# Variants of a minibinder against a Vagococcus lutrae post-transcriptional regulator

The starting design was a 90-residue minibinder that laid two helices against a post-transcriptional regulator from Vagococcus lutrae, or possibly one domain of it. Nothing was tested at the bench, so all structures and effects on binding are model predictions.

Target sequence: MKTMEVWERWQLRRGMKQKTKEFHRLGYLNMTEAELWEYMQEKVWHHDWSTKEKRQSVMTITPNDFFDYQRVKAQVKDVLSFDWEDIDDLL

Starting design: MSLAERKAALERRYERRLAELNRRYEKRRGYYQTFHFHYTRQAAETGGAIAARARAIVAGLPGPVRLHRRRYENYRRLLRARYEELLREL

Folding the sequences together gives this model.
């Protein structure tokens, strides 16, 4: 139900690519567009927002807010990856 | 399938899984390298409580980094052991 429509992803792609390049210019060379898409969808965009509002919000994203999110997410994933079930998909 | 073909299949299975484990590990290393860079910069560019928090975050990064290295080393060993077990069963 919350899956973003294909046409909306097309309308947002240019701004997302530009923001990703901005992060790279600031020295965050390992940051990916896919990670930015995840961040925007999980923490920033509300389902009630128009595509225009979503596009405008991309321009205001700061490294601190993004990396605070990424750090917490990495910590949660680390805890979940502690158990044996992560090993089974490779063994 | 011949014995030689079965051995080759097991070797390729092992190589693919090791490659995926390496990819997961390097991705995690990449995150912690980026966090170190970001928060070190933040501490240098700000002051007061914001800079103190950033320094505390940087000081806390070696723990998770060591944990991930140890986990990776352990998983490598388990993958190798599983591959050797499968070879013995041929």
């Amino acid at each position: 139900m919350k899956t973003m429509e294909v046409w909306e992803r097309w309308q947002l792609r240019r701004g997302m690519k530009q923001k990703t390049k901005e992060f790279h210019r600031l020295g965050y060379l390992n940051m990916t567009e896919a990670e930015l898409w995840e961040y925007m969808q999980e923490k920033v965009w509300h389902h009630d927002w128009s595509t225009k509002e979503k596009r405008q919000s991309v321009m205001t994203i700061t490294p601190n807010d993004f990396f605070d999110y990424q750090r917490v997410k990495a910590q949660v994933k680390d805890v979940l990856s502690f158990d044996w079930e992560d090993i089974d998909d490779l063994l | 399938m011949s014995l030689a073909e079965r051995k080759a299949a097991l070797e390729r299975r092992y190589e693919r899984r090791l490659a995926e484990l390496n990819r997961r590990y390097e991705k995690r290393r990449g995150y912690y390298q980026t966090f170190h860079f970001h928060y070190t910069r933040q501490a240098a560019e700000t002051g007061g409580a914001i800079a103190a928090r950033a320094r505390a975050i940087v000081a806390g990064l070696p723990g998770p980094v060591r944990l991930h290295r140890r986990r990776y080393e352990n998983y490598r060993r388990l993958l190798r052991a599983r591959y050797e077990e499968l070879l013995r069963e041929l």

The binder's first helix ran from the target's terminal L90 and L91, past the helical surface around F67, to the loop bearing Y28. Its second helix lay alongside, meeting target D68, R71, D78 and the tail.

## R to Y at position 53

Binder R53 formed a salt bridge with target D68, close to the like charge of target R71. Tyrosine here was predicted to impair binding severely. No reliable pose emerged, suggesting that the charge pair mattered more than the nearby repulsion.

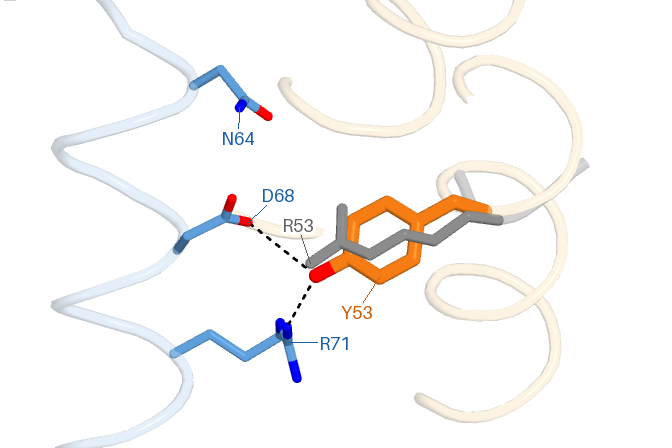
R to Y at position 53, with the old side chain gray, the new one orange, and target N64, D68 and R71 blue. Here and below, any dashes link polar atoms that lie close in one sampled model; a bond that most other predictions lack is treated as absent in the text.

## R to Y at position 28

On the first helix, R28 paired with target D78 and leaned against the positively charged target K77. With tyrosine, predicted binding was essentially unchanged, and arginine stayed. The ring only grazed D78, so relief from repulsion may have offset the lost salt bridge.

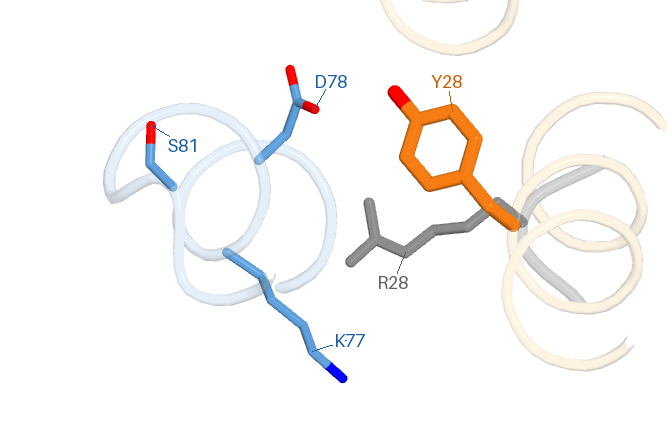
R to Y at position 28, beside target K77, D78 and S81.

## R to A at position 71

Binder R71 hydrogen-bonded to the backbone of target D78 and rested on target F82. The calculation was indifferent to alanine, which was not kept. A71 and binder H68 both met target W84, perhaps compensating for their lost hydrogen bonds to D78.

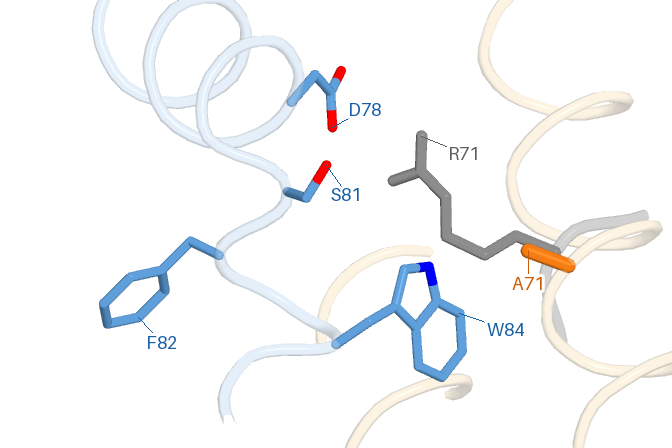
R to A at position 71, with target D78, S81, F82 and W84.

## F to V at position 37

Binder F37 covered target loop residues G27 and Y28. Mutation to valine brought a predicted loss. V37 made no lasting contact, probably because its short, branched side chain could not reach the loop.

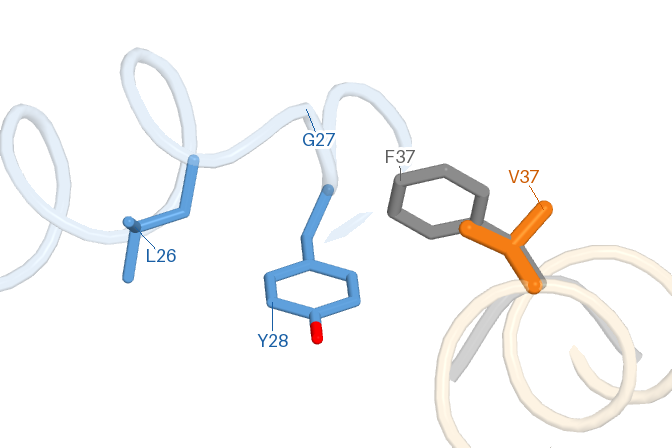
F to V at position 37, near target L26, G27 and Y28.

## P to F at position 64

P64, in the binder's second helix, had no persistent contact with the target. With phenylalanine the modelled interface improved, and this variant became the current lead. The ring lay against target Q75 and V79, while binder Y32 also reached Q75 and binder Y39 gained a hydrogen bond to target R71. Burial of previously unused surface likely explained the gain.

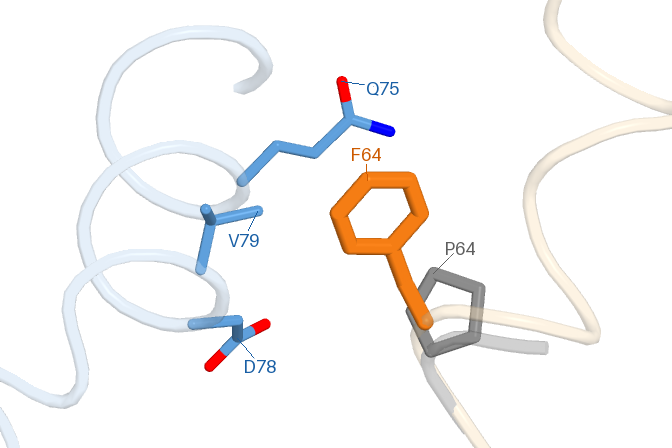
P to F at position 64, with target Q75, D78 and V79.

## H to R at position 38

Binder H38 nestled among target Y28, P63, N64 and F67, hydrogen-bonding to Y28 and N64. Arginine was strongly disfavored by the calculation. The binder could not be placed with confidence, perhaps because a long, charged chain fitted poorly where a compact ring had been.

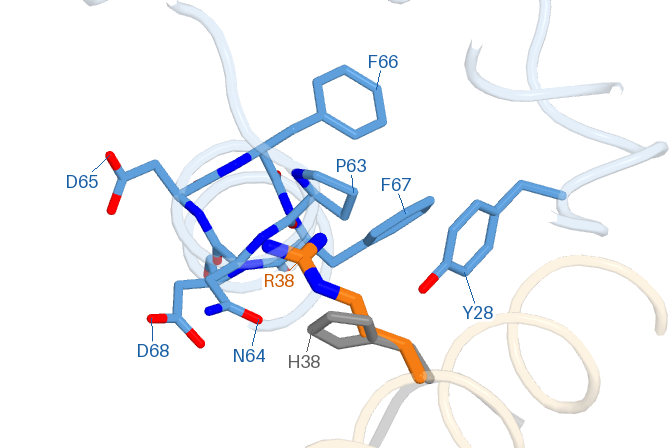
H to R at position 38, laid onto the earlier pose, with target Y28, P63, N64 and F67.

## F to D at position 35

The ring of binder F35 sat against target F67, Q70, R71 and A74. Aspartate produced a large predicted loss. No dependable pose remained, plausibly because a small, charged group could not cover this patch and would be costly to bury.

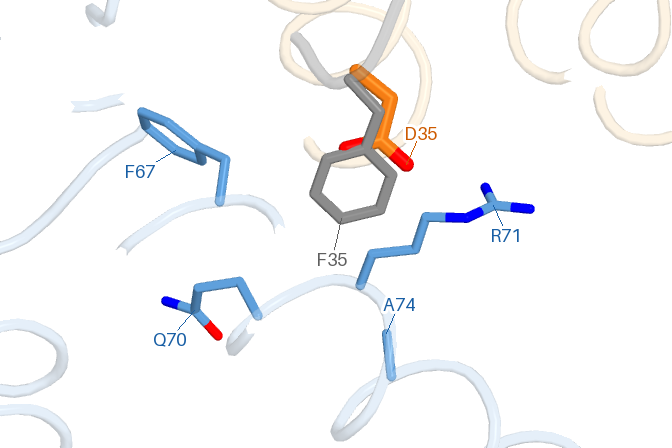
F to D at position 35, among target F67, Q70, R71 and A74.

## R to W at position 53

In the current lead, R53 still bridged to target D68 beside target R71. Tryptophan was predicted to diminish binding sharply. As with tyrosine, the binder's placement became uncertain, suggesting that a bulky neutral ring could not replace a flexible cation.

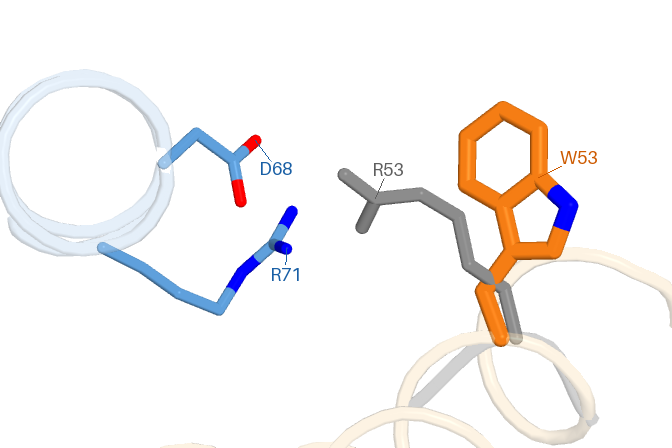
R to W at position 53, laid onto the earlier pose, with target D68 and R71.

## H to M at position 38

Methionine replaced binder H38, the hydrogen-bonding partner of target Y28 and N64. The modelled interface deteriorated greatly. The binder adopted a different pose, with M38 against target V72, so histidine's shape and polar bonds may have helped fix the original alignment.

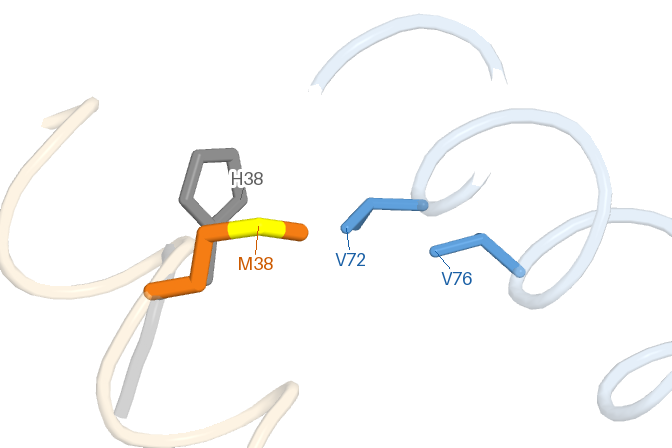
H to M at position 38, with the old binder laid onto the new pose, near target V72 and V76.

## R to I at position 28

This variant put isoleucine in place of binder R28, which paired with target D78 near target K77. A large predicted loss followed. I28 touched target F82 instead, and binder F64 and L67 lost contact with target V79 and D78, respectively. Because tyrosine had been tolerated in the starting design, isoleucine's branched shape may have mattered more than the missing charge.

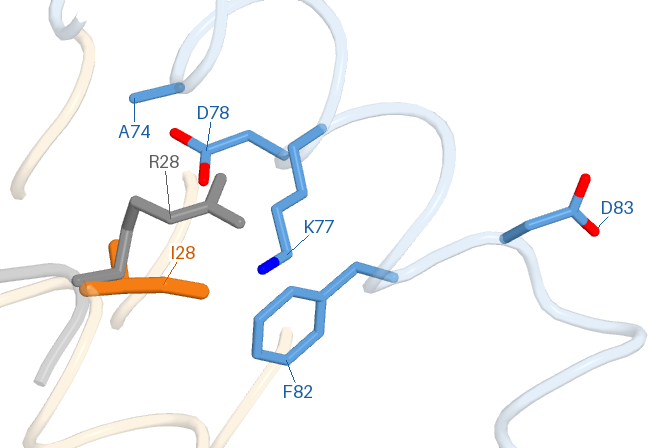
R to I at position 28, with target K77, D78 and F82.

## F to N at position 64

Binder F64 spanned target Q75 and V79. The calculation disfavored asparagine in its place. N64 merely brushed Q75 and was probably too small and polar to cover the valine.

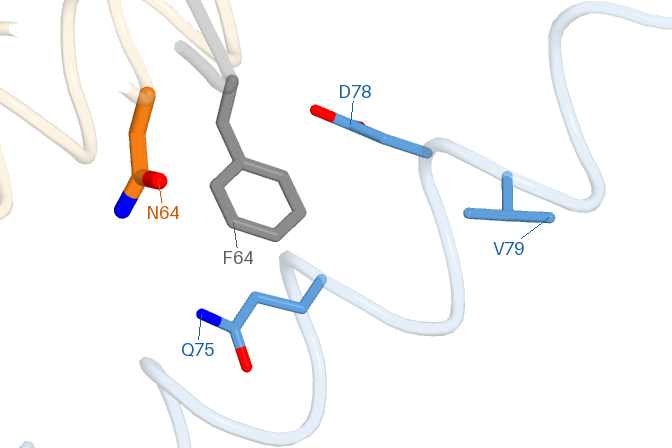
F to N at position 64, near target Q75, D78 and V79.

## F to M at position 64

Methionine was next substituted for the same ring over target Q75 and V79. The mutation was predicted to impair binding. M64 retained Q75 but not V79, and binder E20 and L21 parted from target L90. Hydrophobicity alone seemed insufficient without the ring's broad face.

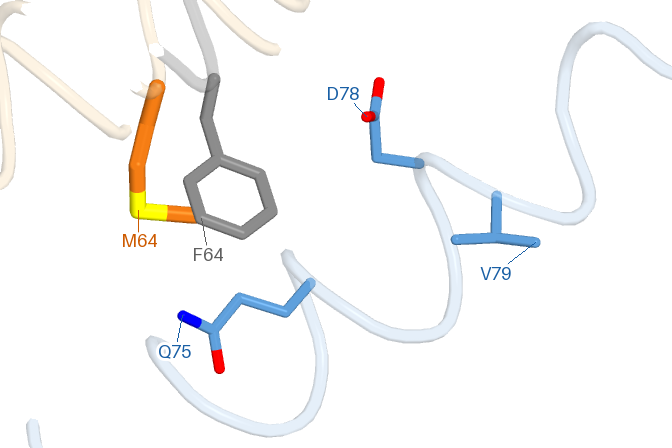
F to M at position 64, near target Q75, D78 and V79.

## Y to D at position 31

Binder Y31 lay against target E35 and hydrogen-bonded to it. Aspartate was predicted to boost binding and joined F64 in the current lead. D31 hydrogen-bonded to target N30, while binder K27 gained contacts with N30 and a salt bridge to E35. This polar network apparently outweighed the repulsion between D31 and E35.

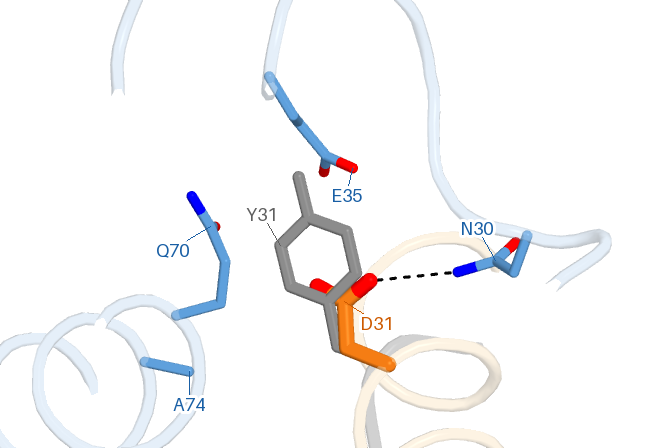
Y to D at position 31, with target N30, E35, Q70 and A74.

## H to Y at position 38

Binder H38, still enclosed by target Y28, P63, N64 and F67, was changed to tyrosine. The calculation heavily disfavored this variant. It gave no trustworthy pose, suggesting that aromatic character could not substitute for histidine's size and hydrogen-bond geometry.

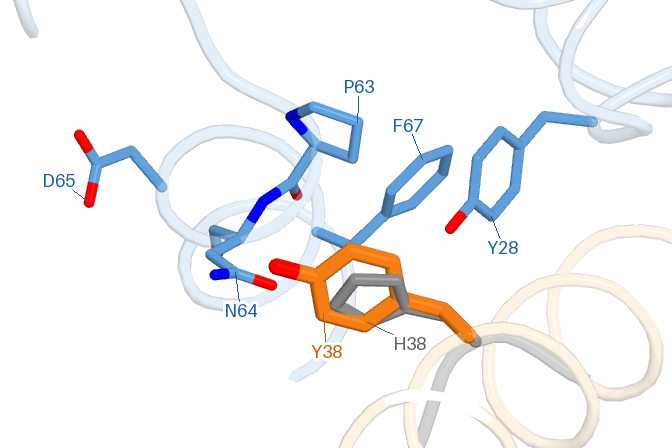
H to Y at position 38, laid onto the earlier pose, with target Y28, P63, N64 and F67.

## Y to T at position 32

Binder Y32 rested on target D78 and formed a hydrogen bond with it. With threonine, the modelled interface deteriorated badly. T32 had no stable target contact, and binder K27 and R28 lost contacts with target N30 and A74, respectively. Threonine's hydroxyl presumably sat too near the backbone to reach D78.

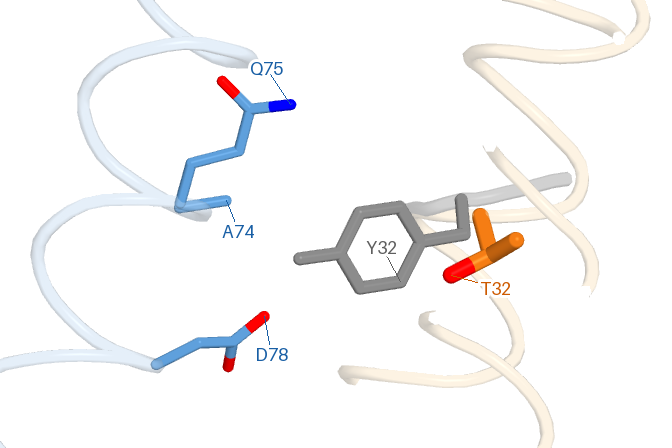
Y to T at position 32, beside target A74, Q75 and D78.

## R to N at position 71

In the current lead, binder R71 lay against target D78 in a salt bridge. Asparagine gave a predicted gain and was carried forward with D31 and F64. N71 hydrogen-bonded to the D78 backbone and to target S81, while the binder's contacts with the target's tail shifted from L90 toward L91. Since alanine had been neutral in the starting design, the benefit may have come from these polar bonds more than from shortening alone.

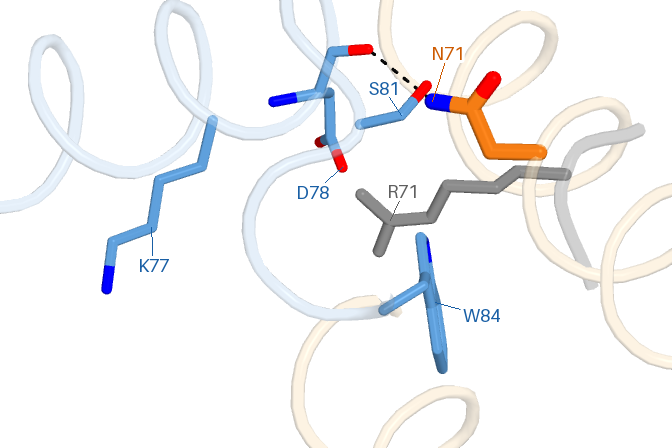
R to N at position 71, with target K77, D78, S81 and W84.

## G to N at position 30

Binder G30 made only glancing contact with target N30. Asparagine left predicted binding about level and was not retained. The new side chain found no steady partner, which may explain the lack of benefit, although some backbone hydrogen bonds shifted elsewhere.

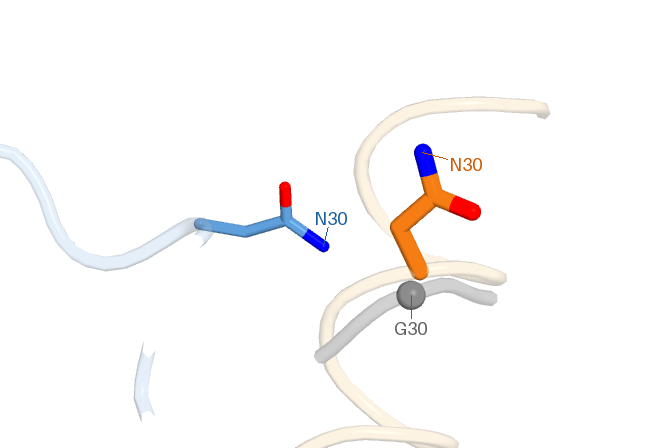
G to N at position 30, near target N30.

## The final design and what the predictions favored

The best design combined Y to D at position 31, P to F at position 64 and R to N at position 71. The calculation strongly favored it over the start, and its interface was modelled with confidence.

Final design: MSLAERKAALERRYERRLAELNRRYEKRRGDYQTFHFHYTRQAAETGGAIAARARAIVAGLPGFVRLHRRNYENYRRLLRARYEELLREL

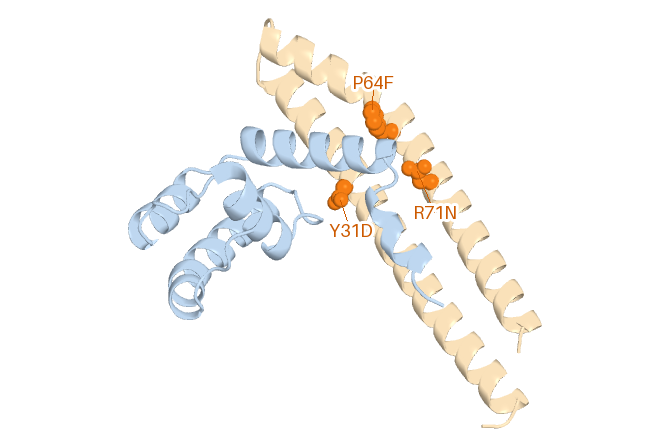
The final complex, with the target pale blue, the binder pale orange and the side chains that differ from the start as orange spheres.

On the binder's first helix, the predictions favored histidine at 38 between target Y28 and N64, phenylalanines at 35 and 37 over the target's F67 patch and Y28 loop, and tyrosine at 32 reaching target D78. On the second, they favored arginine at 53 opposite target D68 and a broad aromatic ring at 64 across target Q75 and V79. Short hydrogen-bonding side chains suited position 31, facing target N30, and position 71, facing target S81 and the D78 backbone.

The predictions argued against aromatic rings at 53, any of the tested replacements for histidine at 38, aspartate at 35, isoleucine at 28, and smaller side chains in place of the rings at 32, 37 and 64.